# Tuning a minibinder against a Micrococcales oxidoreductase

The target is an NADP-dependent oxidoreductase domain-containing protein from Micrococcales.

Target sequence: MTTSVPLLNGLRMPQIGLGVYLISDVAVCESSVKSALETGYRLIDTAIAYRNERAVGRGIHGSGVPRDEIFLTTKLWPSHYKYDKARVAIAESLKRLDSGYIDLLLLHQPVGDIHGAWRAMEEAVDEGTVRSIGVSNFTVADLEDLLPKARITPVVDQVELHPHWQQPELLPYLSSHAIVAEAWYPLGHGSKSLLAEPAVLAAATEHGKSPVQIILRWHVQRGFVAIPKSTDPEHIAANLDVFDFTLAAAEMSAINALGRDRPMFRMPRWAMSATMPLVSPRQRA

Starting minibinder: HPPTFEELADDVLKEALKAIDAAGRRGDNTSTVSVKVGGFSATVPMSLSLAKDLMFEVVILMLFAKDNEKDIKKLTAIVKKYVKLGREEEAAAN

Predicted starting complex, target first:
């Protein structure tokens, strides 16, 4: 039904998941996770910084879906990257998620003591509490800093990725290292301009699908993983309904041509380095 | 030119960082934060813990910013919340 991609460690990752970023209402987060799993989702993406890991765990338990069918992702925050702090943070995420193990653990941002955190993550893989490790928001330069010192190669880099920003330098690098690209904001920032692109609208008409479904299918056919966010059960269901059609080569070429080679707003690296290691997310019930 | 969300958020982060650094040099647990967002302006003492919490909320808002006017409103609400908390800390310390 849904497709998956192989990871470097031999595991497979579903290509469509539910992202729960910015779902601050823990009851809404719990019900959205439960609804997604009941609908057929098998990938759930959260983070320590989202302050909703407990709610995700409750949604998983309430779904009735066997744990071994669920691919669960969370992320370490830079304030926890020092080795000893990272070990504690991983243990606390395991406790909050209450799901036995984590399928994928990411470095959320490329600042702070990334090497200390990576070592702790590698040890969690050795212990079996984390199955896969990867990174998020890493550029080519950031990966060039990490990889020579890493015993385990990251299986994923989760970045902003959509038809208007296709990561022209990063994607070839990831492909050459067999690292899977995972898209946050896979639909852009909800931009009417992306959803209204003639190439997207034409494909939507041809296949009897929404513009959102066309863009998500484009991610699937590019070999990406995408984690659209929604709390609306109808949108949650529609976002998964992308495996019953195929975009033709001409349709894929037309959507590939939409790249603007400009990222969305980005916090300057100096500001990230100065702030993110200093501030820790307070967890919620 | 009215300021953008990015400019306003950057200014809030800089003020919080300045306050944290200044308190650290003095050995104090508090420092003054000055903010101006969306027609709102305040100068208030904040504990280091409170200034760090303000920074975290602004950082998260910046990472997920998508709509200039809506995000300015969210930033303003965050700033007002922490100004109120700083005033409550000040009152409790007296």
């Amino acid at each position: 039904m849904t497709t998956s991609v192989p990871l470097l460690n031999g595991l497979r990752m579903p290509q469509i998941g539910l992202g729960v970023y910015l779902i601050s209402d823990v009851a809404v987060c719990e019900s959205s996770v439960k609804s997604a799993l009941e609908t057929g989702y098998r990938l759930i993406d959260t983070a320590i910084a989202y302050r909703n890991e407990r709610a995700v765990g409750r949604g998983i338990h309430g779904s009735g879906v066997p744990r071994d069918e669920i691919f669960l992702t969370t992320k370490l925050w830079p304030s926890h990257y020092k080795y000893d702090k990272a070990r504690v943070a991983i243990a606390e995420s395991l406790k909050r998620l209450d799901s036995g193990y984590i399928d994928l653990l990411l470095l959320h941002q490329p600042v702070g003591d990334i090497h200390g955190a990576w070592r702790a993550m590698e040890e969690a893989v050795d212990e079996g509490t984390v199955r896969s490790i990867g990174v998020s928001n890493f550029t080519v330069a950031d990966l060039e800093d990490l990889l020579p010192k890493a015993r385990i190669t990251p299986v994923v880099d989760q970045v902003e990725l959509h038809p208007h920003w296709q990561q022209p330098e990063l994607l070839p690098y990831l492909s050459s290292h067999a690292i899977v690209a995972e898209a946050w904001y896979p639909l852009g920032h909800g931009s009417k301009s992306l959803l209204a692109e003639p190439a997207v609208l034409a494909a939507a008409t041809e296949h009897g699908k929404s513009p959102v479904q066309i863009i998500l299918r484009w991610h699937v056919q590019r070999g990406f993983v995408a984690i659209p966010k929604s709390t609306d059960p109808e949108h949650i269901a529609a976002n998964l309904d992308v495996f019953d059609f195929t975009l033709a080569a001409a349709e894929m070429s037309a959507i590939n041509a939409l790249g603007r080679d400009r990222p969305m707003f980005r916090m300057p690296r100096w500001a990230m380095s100065a702030t993110m290691p200093l501030v820790s997310p307070r967890q919620r019930a | 030119h009215p300021p953008t969300f990015e400019e306003l958020a950057d200014d809030v982060l800089k003020e919080a960082l300045k306050a944290i650094d200044a308190a650290g040099r003095r050995g104090d647990n508090t420092s003054t934060v000055s903010v101006k967002v969306g027609g709102f302006s305040a100068t208030v003492p904040m504990s280091l813990s409170l200034a760090k919490d303000l920074m975290f909320e602004v950082v998260i808002l910046m990472l997920f910013a998508k709509d200039n006017e809506k995000d300015i409103k969210k930033l303003t609400a965050i700033v007002k919340k922490y100004v109120k908390l700083g005033r409550e800390e000040e009152a409790a310390a007296n």

Every structure and binding effect described here is computed; none is measured.

## 1. Asp67 to Gly

The first candidate changes Asp67 to Gly, and its predicted effect is to improve binding over the starting design. This binder loop position has no lasting contact with the target either way. Elsewhere, binder Phe5 and Asp10 settle against target Phe265 and Trp270, respectively, while binder Ile60 leaves target Trp77. Glycine's backbone freedom may let the binder seat itself differently. This candidate becomes the template, the best design so far and the base for further mutations.

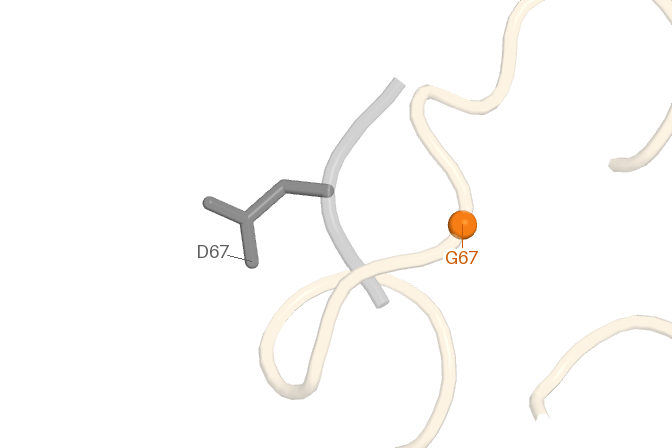
Asp67 to Gly, with the old binder laid onto the new pose: old is gray, new is orange, and target residues, blue in close-ups, are too distant to appear here. Throughout, dashed lines are the polar contacts of just the one model drawn; the description keeps to bonds found in a majority of the models.

## 2. Val59 to Ile and Asn68 to Asp

With the template as the baseline, pairing Val59 to Ile with Asn68 to Asp sharply lowers predicted affinity. Val59, in the binder's second helix, rests against target Trp77, Met267 and Met276. Isoleucine keeps Met276 but trades the others for Thr275 and Val279. The pose shifts, and binder Phe5, Glu6 and Asp10 lose their contacts, although binder Glu57 gains a salt bridge to target Arg51.

Binder loop position 68 stays off the interface, so the extra bulk at 59 is the likelier cause, though this pair cannot establish that.

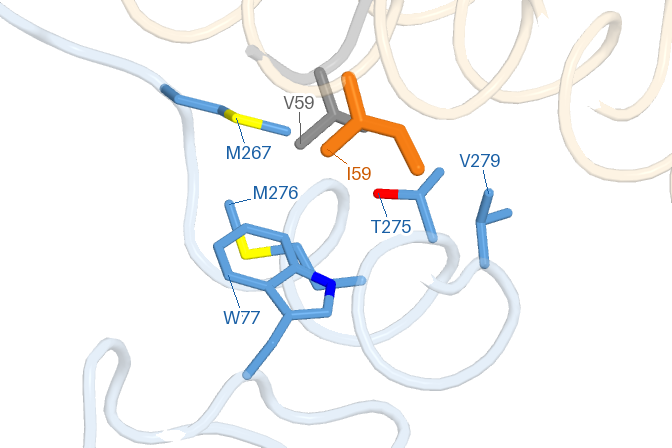
Val59 to Ile, with target Trp77, Met267, Thr275, Met276 and Val279.

## 3. Asp10 to Leu

Modelled engagement of the target strengthens greatly with Asp10 to Leu. The aspartate, in the binder's first helix, lies against target Trp270, whereas leucine meets target Pro268. Both target residues offer largely nonpolar rings, which probably suit a hydrocarbon side chain better than a charge that prefers water. Leu10 joins the template.

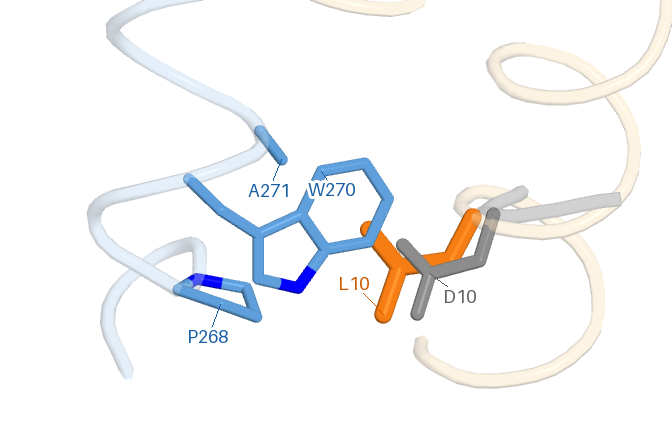
Asp10 to Leu beside target Pro268, Trp270 and Ala271.

## 4. Phe64 to His

The binder bearing Phe64 to His is predicted to engage the target about as tightly as the template does. At the end of the binder's second helix, Phe64 nestles among target Tyr21, Leu22, Tyr50 and Tyr185, with backbone hydrogen bonds to Tyr185 and His189.

Histidine gives up the packing against Tyr50 and Tyr185 and the bond to His189, but adds a side-chain hydrogen bond to Tyr185. That polar contact may offset the losses. The template keeps Phe64.

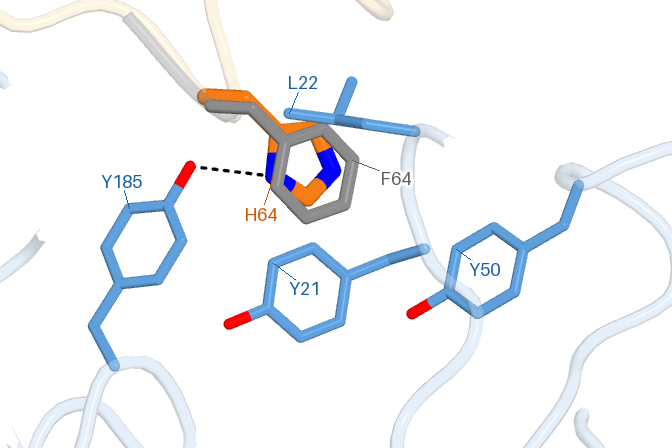
Phe64 to His among target Tyr21, Leu22, Tyr50 and Tyr185.

## 5. Lys52 to Val

Taken alone, Lys52 to Val is expected to make binding far weaker than the template's. Both side chains touch target Val279 from the binder's second helix, so the contacts do not explain the drop. Valine branches close to the backbone and favors helices less than lysine does, which might contribute. Lys52 stays.

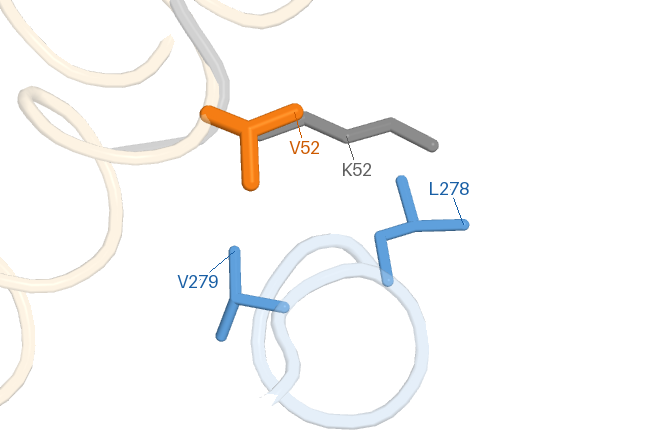
Lys52 to Val next to target Leu278 and Val279.

## 6. Ala92 to Glu

Against this target, Ala92 to Glu makes for a worse binder in the predictions. The position lies in the binder's third helix, where neither residue holds a contact with the target. The interface offers no explanation, and the mutation is dropped.

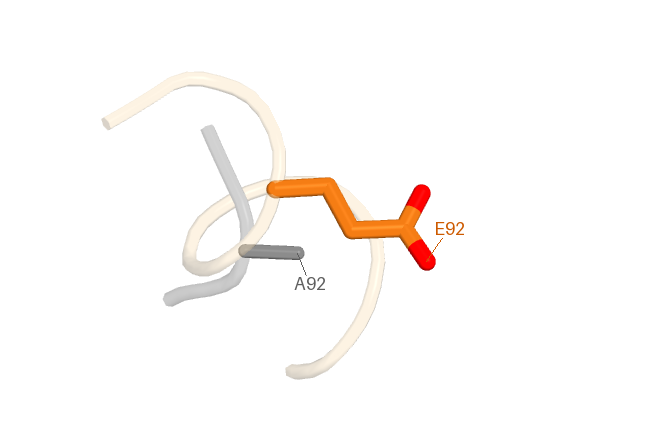
Ala92 to Glu, with the old binder overlaid on the new pose and no target residue near enough to draw.

## 7. Ile60 to Asp and Met62 to Trp

The computed effect of combining Ile60 to Asp with Met62 to Trp is to reduce binding severely. Both sit in the binder's second helix. In the current template, Ile60 is back against target Trp77, while aspartate only grazes target Ala49. Tryptophan at 62 keeps methionine's contacts with target Phe265 and Met267 and extends to Pro268, which binder Leu10 no longer touches.

Replacing nonpolar packing with a charge could be costly, and so could crowding out Leu10. The effects cannot be separated here, and neither mutation is kept.

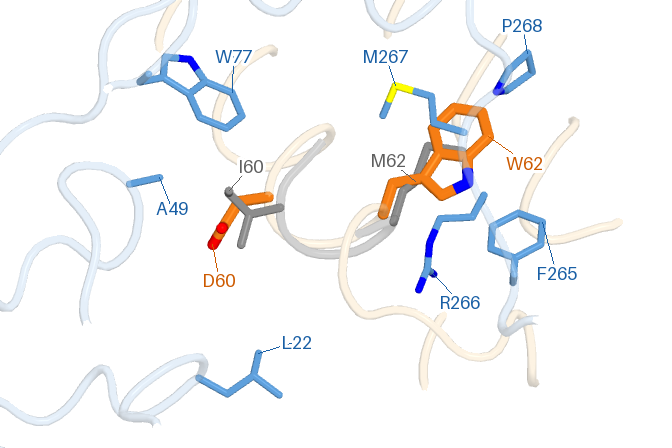
Ile60 to Asp and Met62 to Trp, with target residues including Ala49, Trp77, Phe265, Met267 and Pro268.

## 8. Phe56 to Ile

Relative to the template, Phe56 to Ile lowers predicted affinity by a wide margin. From the binder's second helix, the phenylalanine ring spans target Ala49, Trp77, Val279 and Pro281. Isoleucine reaches only Val279, and binder Phe64 also loses its backbone hydrogen bond to target His189. Being hydrophobic is apparently not enough: this site seems to need the breadth of the ring. Phe56 stays.

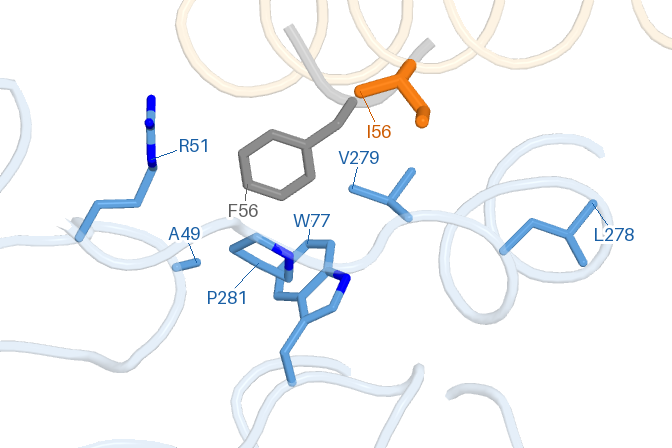
Phe56 to Ile, with target residues including Ala49, Trp77, Val279 and Pro281.

## 9. Phe56 to Pro

Modelled engagement of the target falls steeply with Phe56 to Pro. Like isoleucine, proline retains only target Val279, again suggesting that the missing ring matters.

Proline also lacks the backbone NH that a helix uses for hydrogen bonding, and it may distort the preceding turn. There, binder Ser49 loses its hydrogen bond to target Arg282, binder Asp53 loses its salt bridge to the same arginine, and binder Lys52 leaves Val279. The template is unchanged.

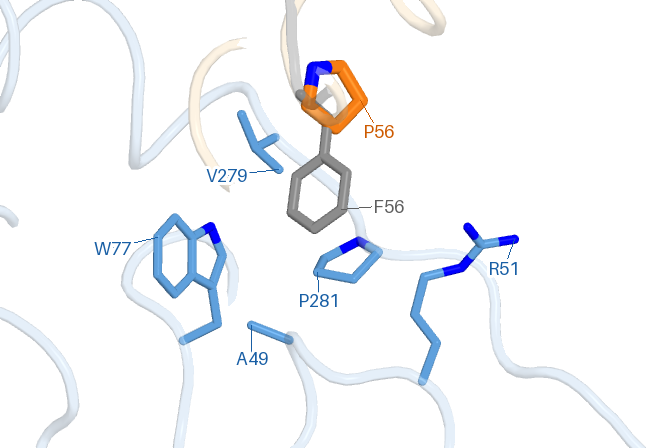
Phe56 to Pro near target Ala49, Arg51, Trp77, Val279 and Pro281.

## 10. Ala51 to Met and Leu63 to Met

The binder bearing Ala51 to Met and Leu63 to Met is predicted to engage the target more tightly than the template does. Both are in the second helix, but position 51 forms no stable target contact before or after. Met63 preserves leucine's packing against target Trp77 and Met276 and also reaches His108. Meanwhile, binder Lys52 moves from target Val279 to Leu278, and binder Phe56 adds target Ser280.

The longer, more flexible side chain at 63 is a plausible source of the gain, but neither mutation is tested alone. Both enter the template.

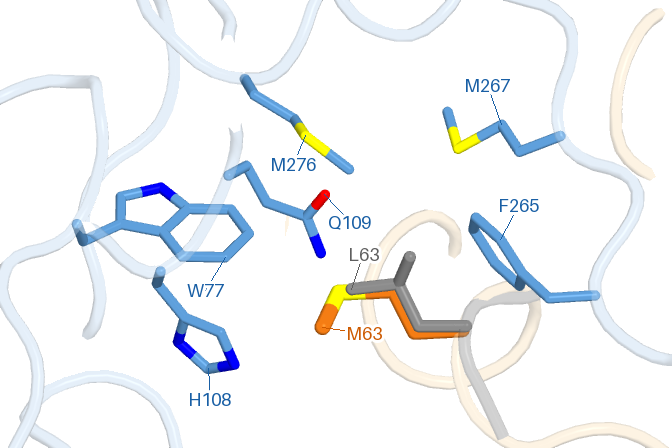
Leu63 to Met, with target residues including Trp77, His108 and Met276.

## 11. Arg25 to Asp

On its own, the Arg25 to Asp variant is expected to bind about as tightly as the template. Neither side chain engages the target from this spot in the binder's first helix, which is probably why even a charge reversal is tolerated. The template retains Arg25.

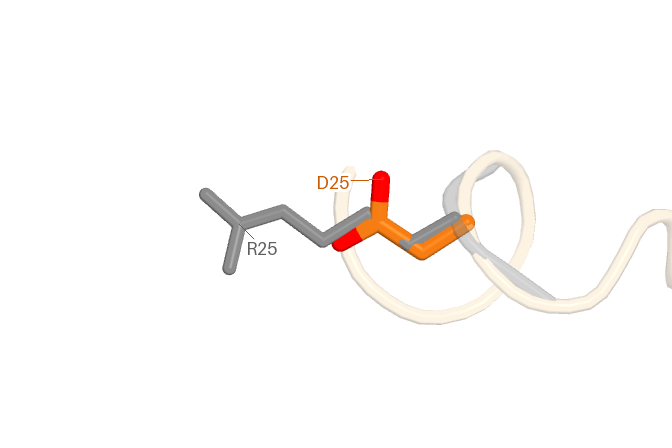
Arg25 to Asp, with no target residue close enough to show.

## 12. Val59 to Phe

Val59 to Phe makes for a much worse predicted binder. The ring keeps target Met267 and Met276 and adds Thr275 and Val279, but loses Trp77, just as isoleucine did. Binder Leu13, Lys52 and Phe56 also part from target Thr275, Leu278 and Ser280, respectively. The space seems sized for valine, so a larger group may find new partners at its neighbors' expense. Val59 stays.

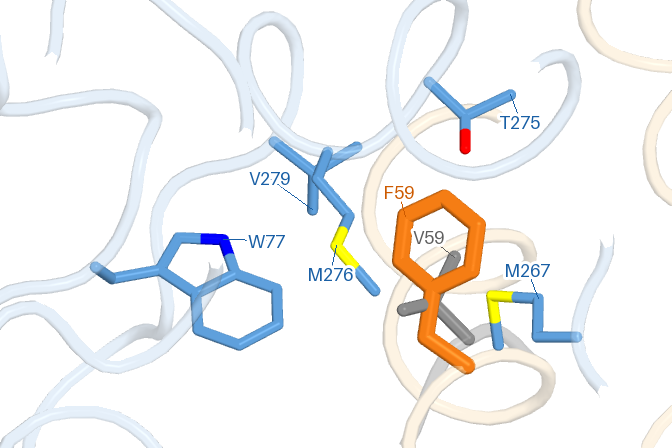
Val59 to Phe among target Trp77, Met267, Thr275, Met276 and Val279.

## 13. Asn68 to Asp

Compared with the template, Asn68 to Asp does essentially nothing to predicted binding. This binder loop residue remains off the interface. Elsewhere, binder Lys52 regains target Val279, and binder Phe64 loses its backbone hydrogen bond to target His189. The result points to Val59 to Ile as the damaging half of candidate 2, although the template has changed since then. Asn68 is retained.

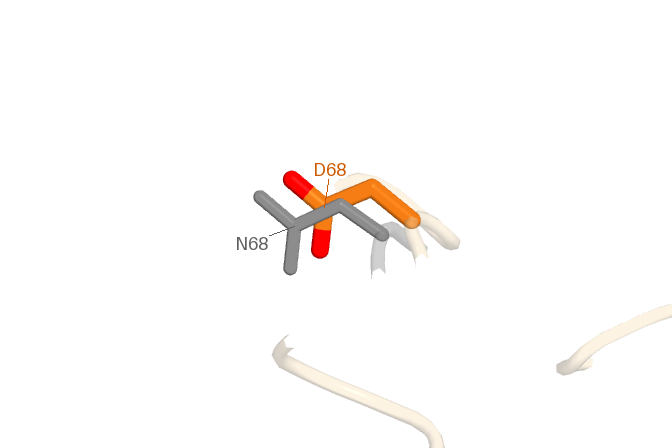
Asn68 to Asp, with no target residue within drawing range.

## 14. Lys14 to Asn and Val59 to Leu

With the template as the baseline, Lys14 to Asn plus Val59 to Leu lowers computed affinity. Lys14, in the binder's first helix, lies against target Trp270, a contact the shorter asparagine does not maintain. Leucine at 59 keeps target Met267 and Met276 but exchanges Trp77 for Thr275.

Either mutation could be responsible, and neither is carried forward. Still, isoleucine, phenylalanine and leucine at 59 all lose Trp77, consistent with a site that suits the smaller valine.

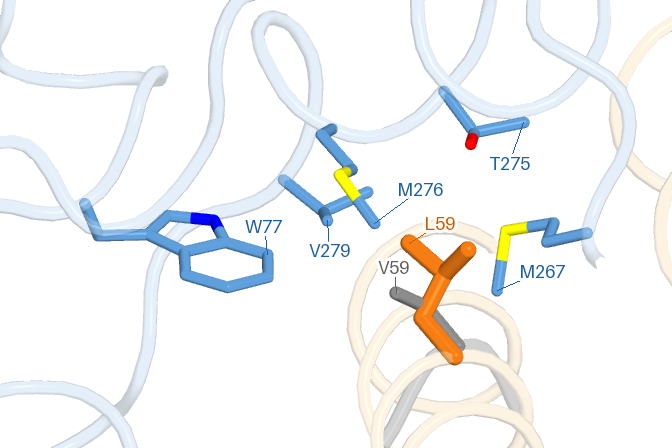
Val59 to Leu beside target Trp77, Met267, Thr275, Met276 and Val279.

## 15. Leu13 to Ser and Leu17 to Ile

With Leu13 to Ser and Leu17 to Ile, predicted engagement of the target weakens drastically. Both leucines face a target helix from the binder's first helix. Leu13 presses against target Thr275, which serine merely brushes, while Ile17 keeps leucine's contacts with target Ala274 and Thr275. Binder Lys52 and Phe56 also lose target Leu278 and Ser280, respectively.

Lost nonpolar bulk at 13 is the more obvious suspect, but isoleucine's different branching could matter too. Both leucines stay.

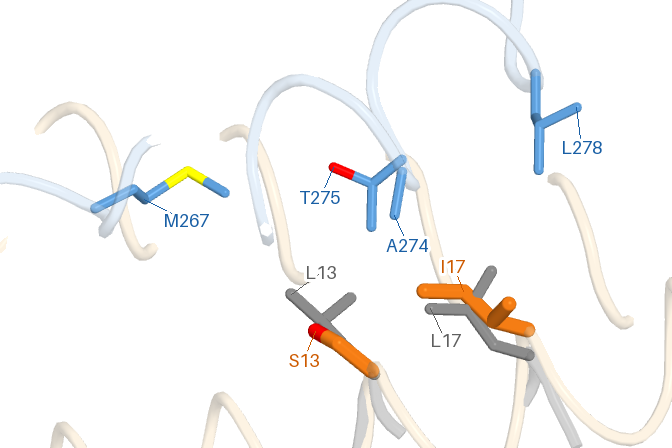
Leu13 to Ser and Leu17 to Ile, with target Met267, Ala274, Thr275 and Leu278.

## What this target wants from a binder

The best design overall is candidate 10, which carries Asp10 to Leu, Ala51 to Met, Leu63 to Met and Asp67 to Gly. It is predicted to bind far better than the starting design, and its interface is modelled with confidence.

Final sequence: HPPTFEELALDVLKEALKAIDAAGRRGDNTSTVSVKVGGFSATVPMSLSLMKDLMFEVVILMMFAKGNEKDIKKLTAIVKKYVKLGREEEAAAN

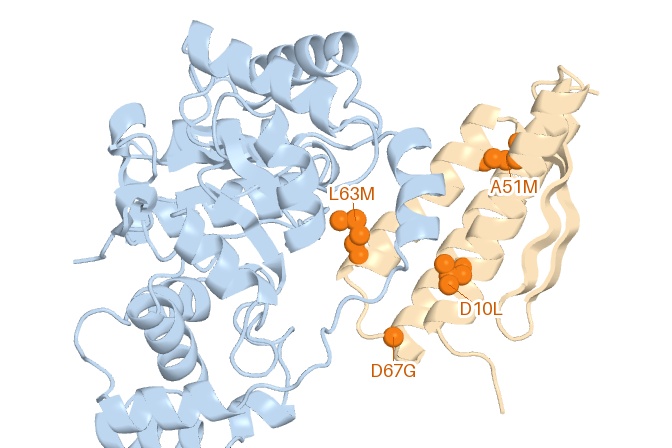
The final complex, with the target in pale blue, the binder in pale orange and side chains that differ from the start as orange spheres.

The predictions favor a largely nonpolar face centered on the binder's second helix. Position 56 does best with a broad aromatic ring spanning target Ala49, Trp77 and Val279 through Pro281. Position 59 suits a compact valine against target Trp77, Met267 and Met276. Binder Ile60, Met62 and Met63 extend this surface, though Met63 is only tested together with Met51. At 64, either phenylalanine or histidine serves beside target Tyr21 and Tyr185.

On the binder's first helix, the predictions favor leucine at 10, against target Pro268 and Trp270. Paired mutations also support keeping Leu13, Lys14 and Leu17. Polar contacts flank the nonpolar face: binder Ser49 and Asp53 hold target Arg282, and binder Lys66 hydrogen-bonds to the backbone of target His189. In the binder's loop, glycine is preferred to aspartate at 67.

The predictions argue against enlarging binder residue 59, removing the ring at 56, or placing valine at 52 or glutamate at 92. They also disfavor small polar replacements at 13 and 60, although each appears only alongside another mutation.